The DUF4248 domain-containing protein from Aquimarina poses a problem of mixed chemistry. The site considered here spans helices, strands and loops, where lysines and acidic residues lie among aromatic and aliphatic side chains. An antibody must bury apolar surface while compensating any charged group that it strips of water.

Target sequence: MSGTIGKTNKRYKAVSKTVLHQAYQCSPYTFRQWIKKINRKLGSYSGGLYTPKQVKIIIDHLGEPPLLEDVIYQSKY

Starting antibody Fv: VH: EVQLVESGGGLVKPGGSLKLSCTASGFTFSNYAMSWVRQTPEKRLEWVAFISSSGSYTYYPDTVKGRFTISRDNAENTLYLQMSSLKSEDTAIYYCARRGRMFLDYWGLGTTLTVSS VL: DIQMTQSPSSLSASLGGRVTITCKASQDIYGPLAWYQHKPGKGPRLLIHYANTLQPGIPSRFSGSGSGRDYSFSISNLEPEDVATYYCLQGYYHGSFGAGTKLELK

Predicted structure:
């Protein structure tokens, strides 16, 4: 993760609801409650994944999850 | 280190306008949603504006909706609050704050707005 | 909107003592409850987030607990530097603060 050198833009993955609530370290029920206030802006969940755009909307609303590496593309080098 | 520095406060007559600025450093500004929070003379803290990391989504409580506009310039690492139709109850210290995970993890020192005849 | 009822509005306690402050939400907030310390001339300082998780660098004499609508914050082994106003914040829906608790030492 680019903490000290974190002046780079993040690329969000397409991820499932399960990957997201696990990244936030909360239950599926709790995650659903957290995002219900933005359901209109978020749009539909189809194909078993949130798109990168939807992931960004969720993160803008909730803030970064503790396990951010699970929802962004990581740079190894 | 994360730094947020507000500016632009002052004395304004009722009905007037003022624009606050907040310059950010020590983190990738474009990755974080931001908020303005004010402290009233009664020492209450009130959230007054929210903006997403890209600037595409904003939100305001009813008390300021239609009068305040939050905006950001990610190239200049600067957050703004344009205030109009100011009322005496808008008198407060205004803080710029970075949105962490469902909380505000870093705050500036604040800039004071006084709305008075 | 979600109202946070913070109690008490003020406290006076002895050096080395322990105090507890409570916040009650008007509805379930599902965990994102933070506690802030605020001193005049400075920005609020985050102490605890998600009800019971200490922010890095915050002494362990600060603690928090609670769930649902009912949350508590405690300071043990009170020190002179703890004189401040303390606020809770719910982060579930667009943030709202408790009215604050002013802590003074006897």
């Amino acid at each position: 993760m680019s903490g000290t050198i974190g002046k780079t833009n993040k690329r969000y993955k397409a991820v499932s609801k399960t990957v997201l609530h696990q990244a936030y370290q909360c239950s599926p029920y709790t995650f659903r409650q957290w995002i219900k206030k933005i359901n209109r802006k978020l749009g539909s969940y189809s194909g078993g994944l949130y798109t990168p755009k939807q992931v960004k909307i969720i993160i803008d609303h909730l803030g970064e999850p503790p396990l951010l590496e699970d929802v962004i593309y990581q740079s190894k080098y | 280190e994360v730094q947020l520095v507000e500016s632009g406060g002052g004395l304004v007559k009722p009905g007037g306008s003022l624009k606050l600025s907040c310059t950010a450093s020590g983190f990738t500004f474009s990755n974080y949603a931001m908020s303005w929070v004010r402290q009233t003379p009664e020492k209450r803290l009130e959230w007054v504006a929210f903006i997403s990391s890209s600037g595409s989504y904003t939100y305001y409580p009813d008390t300021v909706k239609g009068r305040f506009t939050i905006s950001r310039d990610n190239a200049e690492n600067t957050l703004y609050l344009q205030m109009s139709s100011l009322k005496s109850e808008d008198t407060a210290i205004y803080y710029c704050a970075r949105r962490g995970r469902m909380f505000l993890d870093y705050w500036g020192l604040g800039t004071t707005l006084t709305v008075s005849s | 909107d979600i109202q946070m009822t913070q109690s008490p509005s003020s406290l006076s306690a002895s050096l080395g003592g322990r105090v507890t402050i409570t916040c009650k939400a008007s509805q379930d907030i599902y965990g994102p409850l933070a506690w802030y310390q605020h001193k005049p001339g400075k920005g609020p300082r985050l102490l605890i987030h998600y009800a019971n998780t200490l922010q890095p660098g915050i002494p362990s004499r600060f603690s928090g607990s609670g769930s649902g609508r009912d949350y508590s914050f405690s300071i043990s082994n009170l020190e002179p530097e703890d004189v401040a106003t303390y606020y809770c914040l719910q982060g579930y829906y667009h943030g709202s603060f408790g009215a604050g608790t002013k802590l003074e030492l006897k």

HC and LC mark the antibody's heavy and light chains, each numbered sequentially. Every structure here is predicted, and every effect is judged from a computed interface score, with nothing measured in a laboratory. Each step edits the template, the best design so far.

## Step 1: HC 55, LC 52

HC G55→Y with LC N52→S leaves the ranking essentially unchanged. Neither the starting antibody nor this variant, edited in CDR-H2 and CDR-L2, can be placed reliably on the target. The start remains the template.

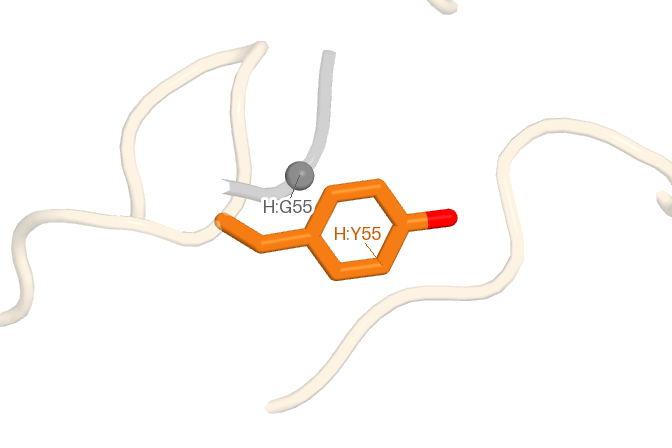
HC G55→Y, with the old side chain gray and the new one orange; target residues, blue in the close-ups, are too distant to appear here. In every panel, a dashed line is a polar contact in that particular model; a bond that most other predictions lack is treated as absent in the text.

## Step 2: HC 53 and 57

The CDR-H2 pair HC S53→K and Y57→N ranks worse and is dropped. It adds a charge and removes a ring, but with no dependable binding geometry, contacts cannot explain the decline.

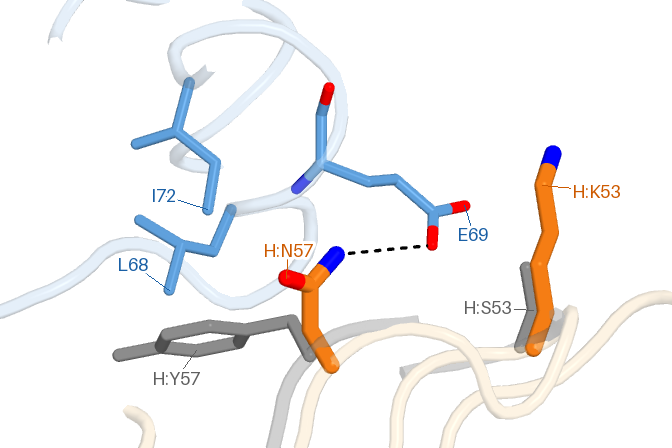
HC S53→K and Y57→N near target L68, E69 and I72, with the old binder overlaid on the new pose.

## Step 3: LC 30 and 93

For LC Y30→N and Y93→N, the predicted effect is negative. Small amides replace aromatic rings in CDR-L1 and CDR-L3. Placement is uncertain before and after, so the cause is unknown, and both tyrosines stay.

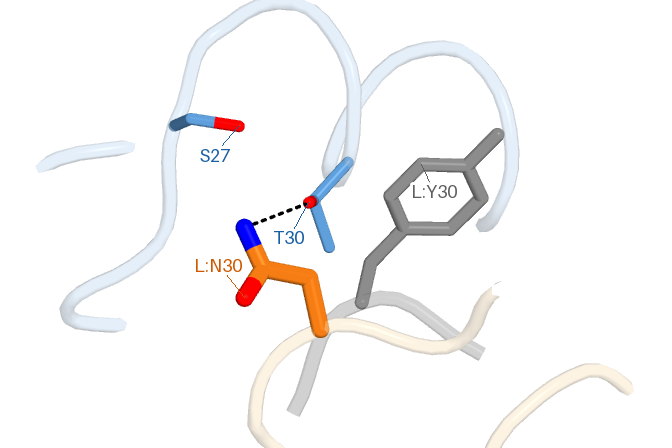
LC Y30→N near target S27 and T30, with the old binder overlaid on the new pose.

## Step 4: HC 54, LC 92

HC S54→R and LC Y92→R are about neutral by the score. Arginines in CDR-H2 and CDR-L3 leave the complex as ill-defined as before, and neither is kept.

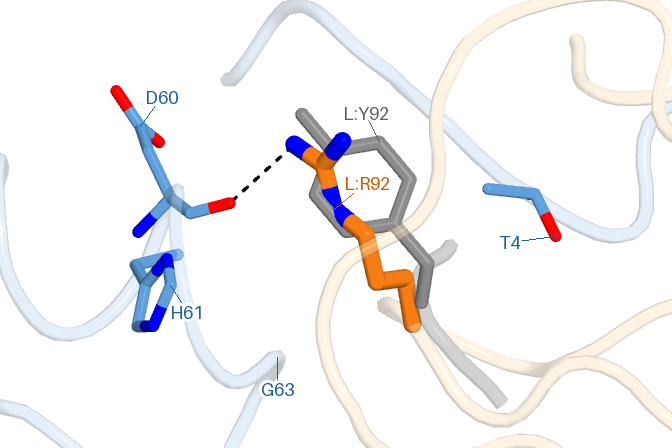
LC Y92→R near target T4, D60, H61 and G63, with the old binder overlaid on the new pose.

## Step 5: HC 54, 55 and 101, LC 50

HC S54→M, G55→Y and R101→M, together with LC Y50→L, are favored by the calculation and enter the template. A defined complex now emerges. HC M101 in CDR-H3 lies against target Y24, W34 and P66, and LC L50 in CDR-L2 also meets target W34. HC M54 and Y55 rest on target K56.

Flexible, uncharged methionine plausibly suits this cluster of rings better than arginine, which is costly to bury, although no edit is tested alone.

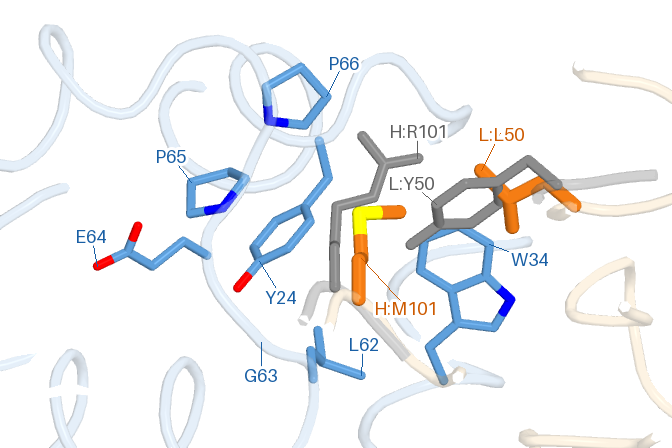
HC R101→M and LC Y50→L with target Y24, W34 and the stretch from L62 to P66.

## Step 6: HC 57, LC 30

With HC Y57→L and LC Y30→M, the design is far inferior by the score. In the template, HC Y57 grazes target K41, while LC Y30 contacts target Y29 and Q33 and hydrogen-bonds through its backbone to target W34. The variant loses its reliable placement and is discarded; either edit could be responsible.

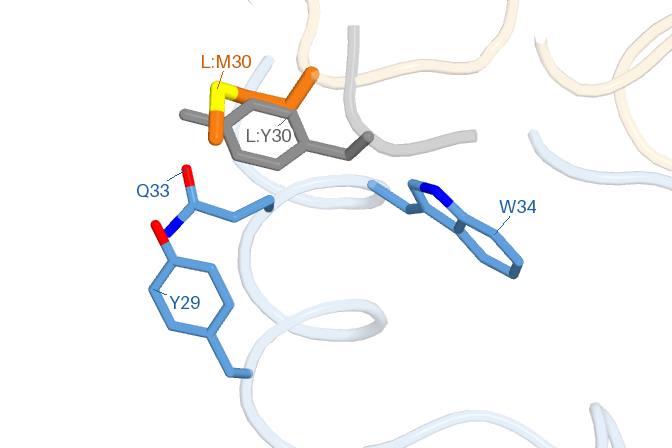
LC Y30→M beside target Y29, Q33 and W34.

## Step 7: HC 52, 53 and 101, LC 93

The calculation strongly disfavors HC S52→D, S53→A and M101→Q combined with LC Y93→V. The complex becomes uncertain, and the template stands. Both serines contact target D60, so aspartate may repel it, while alanine removes a hydrogen-bonding hydroxyl. Glutamine brings a polar amide to the apolar patch around target W34, and valine shortens the side chain that meets target K37. Any of these could contribute.

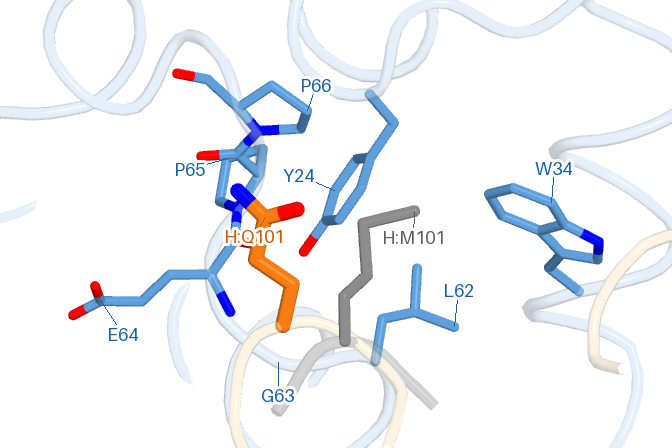
HC M101→Q among target Y24, W34, L62 and P66, with the variant overlaid on the earlier pose.

## Step 8: HC 99 and 102

HC R99→H with M102→S ranks far worse and is rejected. In the template's CDR-H3, R99 hydrogen-bonds to the backbone of target H61. HC M102 sits against target W34 and L62 and shares a main-chain hydrogen bond with the latter. Histidine probably lacks the reach, or serine the apolar bulk, to keep the complex defined.

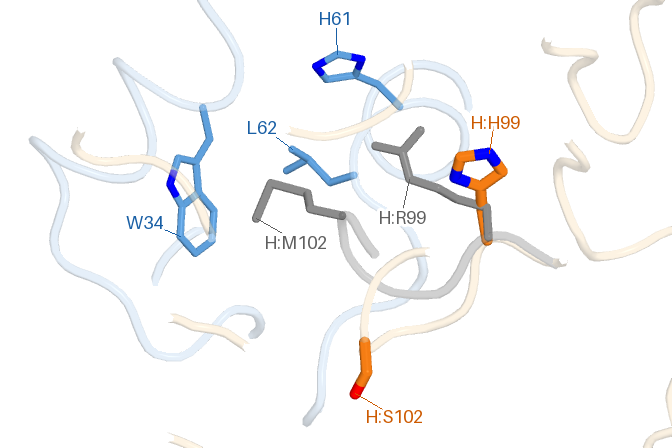
HC R99→H and M102→S near target W34, H61 and L62, with the variant overlaid on the earlier pose.

## Step 9: HC 33, LC 93

The predicted effect of HC A33→G with LC Y93→D is positive, and both are carried forward. LC D93 preserves the tyrosine's contact with target K37 and adds a salt bridge to it. Charge pairing is the likelier explanation, since HC 33 in CDR-H1 has no persistent contact in either form, but glycine could act through loop flexibility.

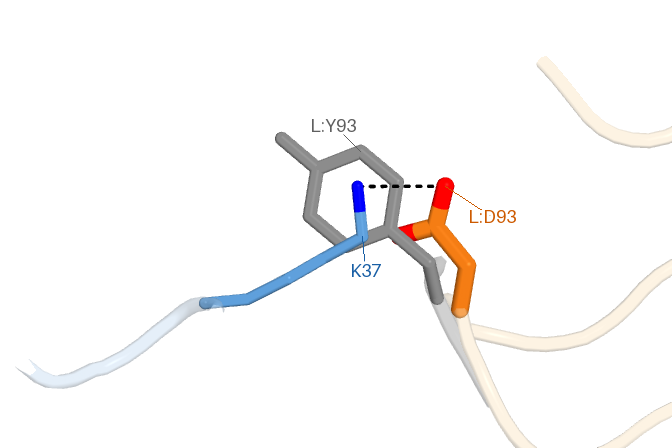
LC Y93→D beside target K37.

## Step 10: LC 30 and 92

LC Y30→E and Y92→P are strongly disfavored by the calculation and are not kept. LC Y30 touches target Y29, Q33 and W34, while LC Y92 covers target Q33 and W34 and hydrogen-bonds to the Q33 backbone. The variant has no trustworthy pose, perhaps because glutamate adds an unsuitable charge or proline distorts CDR-L3.

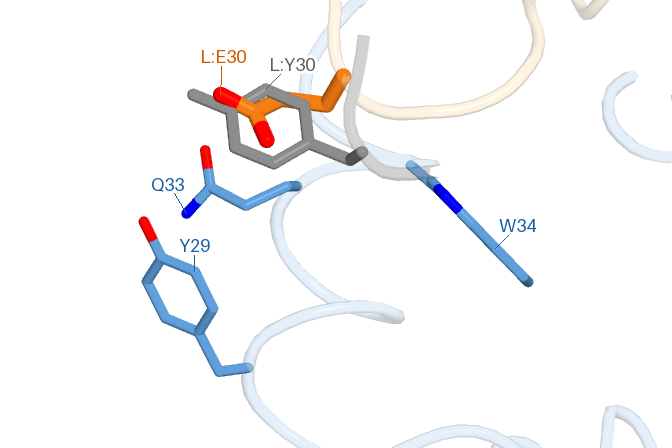
LC Y30→E beside target Y29, Q33 and W34.

## Step 11: HC 99 and 102

HC R99→K with M102→V is far inferior by the score, so the template holds. Charge and apolar character are conserved, yet placement becomes unreliable. The original contacts with target H61, W34 and L62 may therefore depend on shape: lysine lacks the planar guanidinium group, and valine is short and branched.

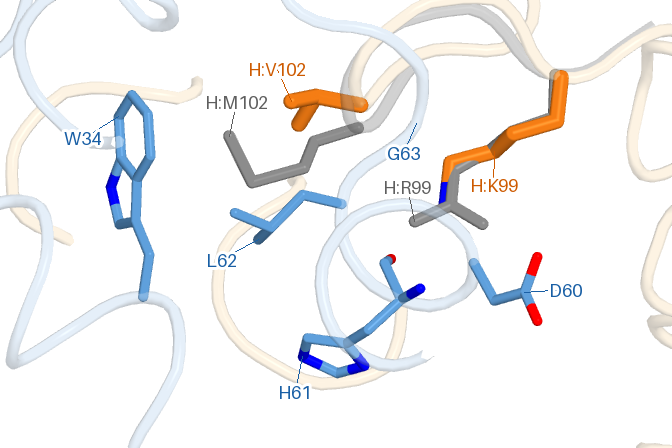
HC R99→K and M102→V near target W34, H61 and L62, with the variant overlaid on the earlier pose.

## Step 12: HC 53, LC 30

Pairing HC S53→T with LC Y30→E has a strongly negative predicted effect. The complex is no longer well defined, and both edits are dropped. HC S53 only brushes target D60 in this template, whereas LC Y30 engages target Y29, Q33 and W34. Suspicion falls on the glutamate, shared with step 10, but it is never isolated.

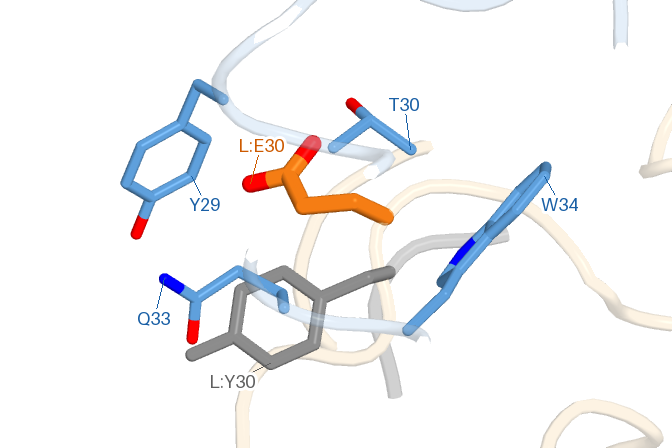
LC Y30→E beside target Y29, T30, Q33 and W34.

## Step 13: HC 55, LC 92

HC Y55→F with LC Y92→Q ranks far worse and is set aside. The pose shifts, and HC F55 reaches target K56, where the template's tyrosine now has no lasting contact. LC Q92 loses the packing and hydrogen bond at target Q33 and merely skims target W34, suggesting that the missing aromatic side chain is the greater cost.

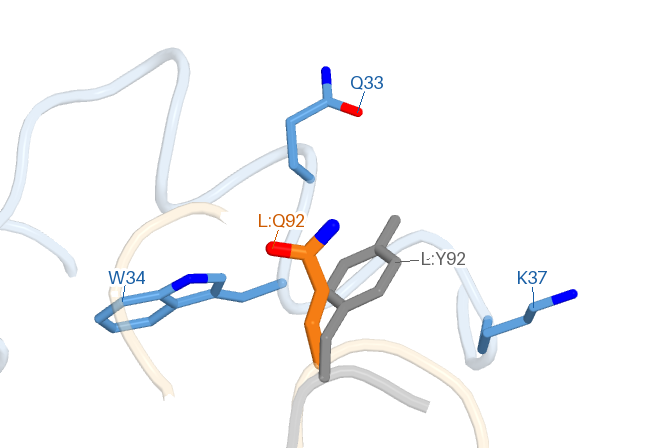
LC Y92→Q beside target Q33, W34 and K37.

## Step 14: HC 54, 55 and 101, LC 93

HC M54→S, Y55→G and M101→G, with LC D93→Y, are inferior by the score and are not adopted. The antibody moves. HC G101 gives up the methionine's contacts with target Y24, W34 and P66 for a main-chain hydrogen bond to target E64. HC 54 leaves target T8, HC M102 trades target L62 for Y24, and LC 93 exchanges its salt bridge for contact with target H61. The new interactions apparently do not repay the losses.

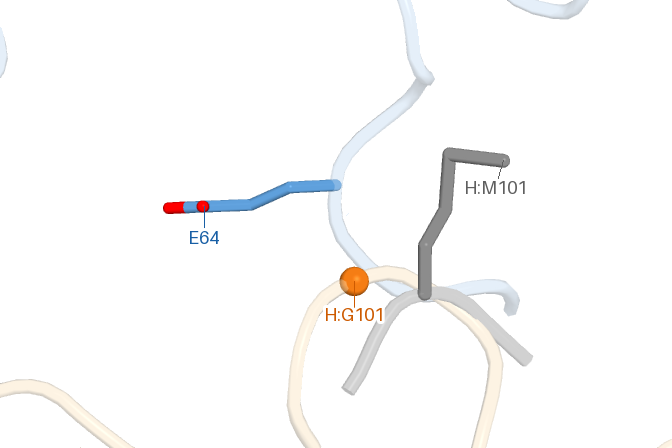
HC M101→G beside target E64, with the old binder overlaid on the new pose.

## Step 15: HC 57 and 102

The calculation heavily disfavors HC Y57→H with M102→W, leaving the template unchanged. HC Y57 has only glancing contact with target K41 and D60, while HC M102 fits against target W34 and L62. A rigid indole may be too large there, though the variant's placement is too uncertain to tell.

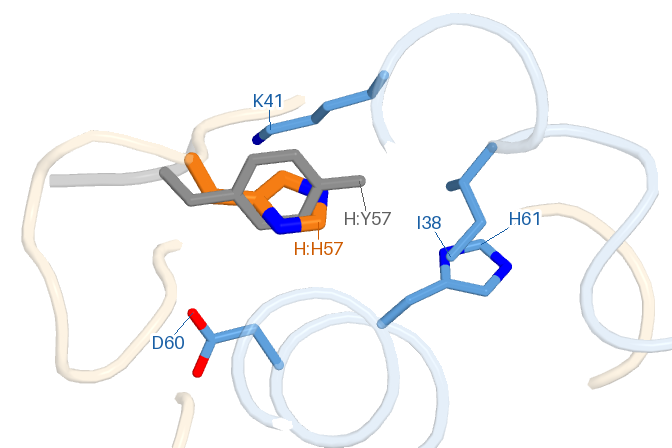
HC Y57→H near target I38, K41, D60 and H61, with the variant overlaid on the earlier pose.

## Step 16: HC 50, LC 52

HC F50→K with LC N52→S is superior by the score and becomes the template. HC F50 in CDR-H2 lightly touches target D60, and neither new residue holds a contact. Elsewhere, LC Q27 and Y92 engage target K37 as its salt bridge with LC D93 lapses, and HC N31 and LC Y30 release target K10 and Y29, respectively. These exchanges do not clearly explain the gain.

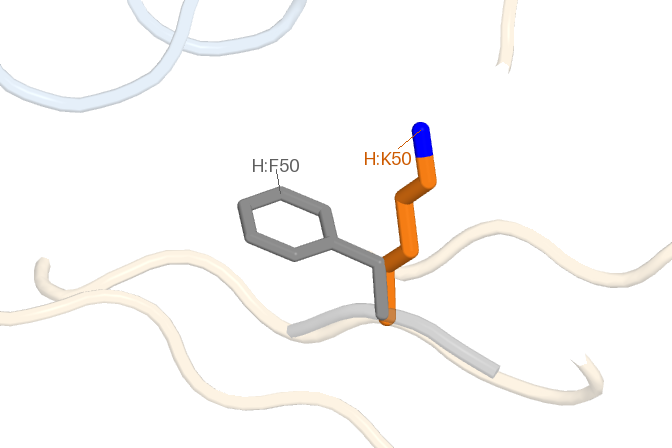
HC F50→K, with the old binder overlaid on the new pose and no target residue near enough to draw.

## Step 17: HC 100, LC 30

HC G100→N with LC Y30→G ranks better, and both are kept. Neither new residue makes a stable contact. HC 100 loses its faint contact with target L62 and G63, and LC 30 releases target Q33, W34 and K36. Meanwhile HC Y55 gains target G6, HC R99 gains target G63, and LC Y92 leaves target W34 and moves its hydrogen bond from the backbone of target Q33 to that of K37. The benefit may be indirect, through resettling of the loops.

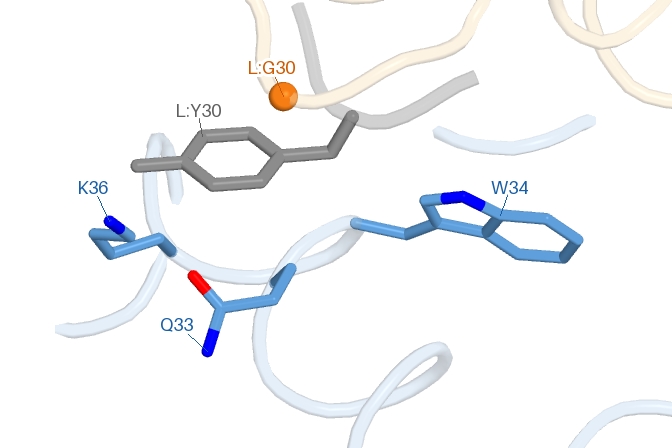
LC Y30→G beside target Q33, W34 and K36.

## The resulting interface

The design from step 17 is the best overall, ranking far better than the start, with a confidently predicted interface.

Final Fv: VH: EVQLVESGGGLVKPGGSLKLSCTASGFTFSNYGMSWVRQTPEKRLEWVAKISSMYSYTYYPDTVKGRFTISRDNAENTLYLQMSSLKSEDTAIYYCARRNMMFLDYWGLGTTLTVSS VL: DIQMTQSPSSLSASLGGRVTITCKASQDIGGPLAWYQHKPGKGPRLLIHLASTLQPGIPSRFSGSGSGRDYSFSISNLEPEDVATYYCLQGYDHGSFGAGTKLELK

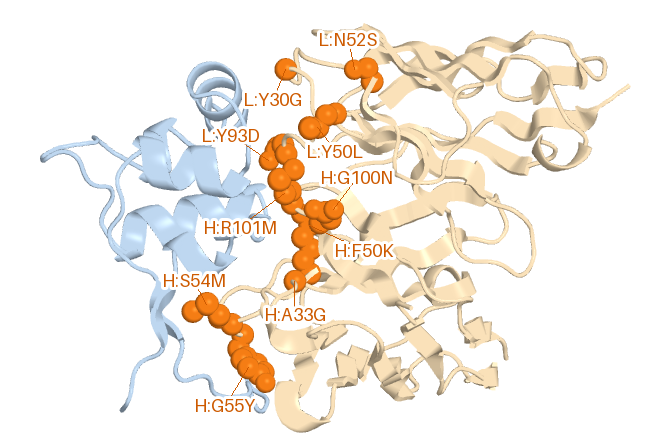
The final complex, with the target pale blue, the binder pale orange and side chains that differ from the start as orange spheres.

The predictions favor an apolar center on target Y24, W34, L62 and P66, covered by flexible methionines at HC 101 and 102, with LC L50 and P32 also meeting target W34. Around it they favor matched polar groups: arginine at HC 99 for the backbone of target H61, aspartate at LC 93 and tyrosine at LC 92 for target K37, and HC S53 and the backbone of HC G33 for target E64. Larger side chains line the rim, with HC M54 on target K10 and Y12, HC Y55 on target G6 to T8, and HC Y57 on target D60. LC 30 need not be aromatic, since glycine serves in the final context.

Because the edits come in groups, the cautions are inferences. The predictions disfavor designs with a polar residue or glycine at HC 101, a short or very bulky residue at HC 102, histidine or lysine at HC 99, proline or glutamine at LC 92, or glutamate at LC 30.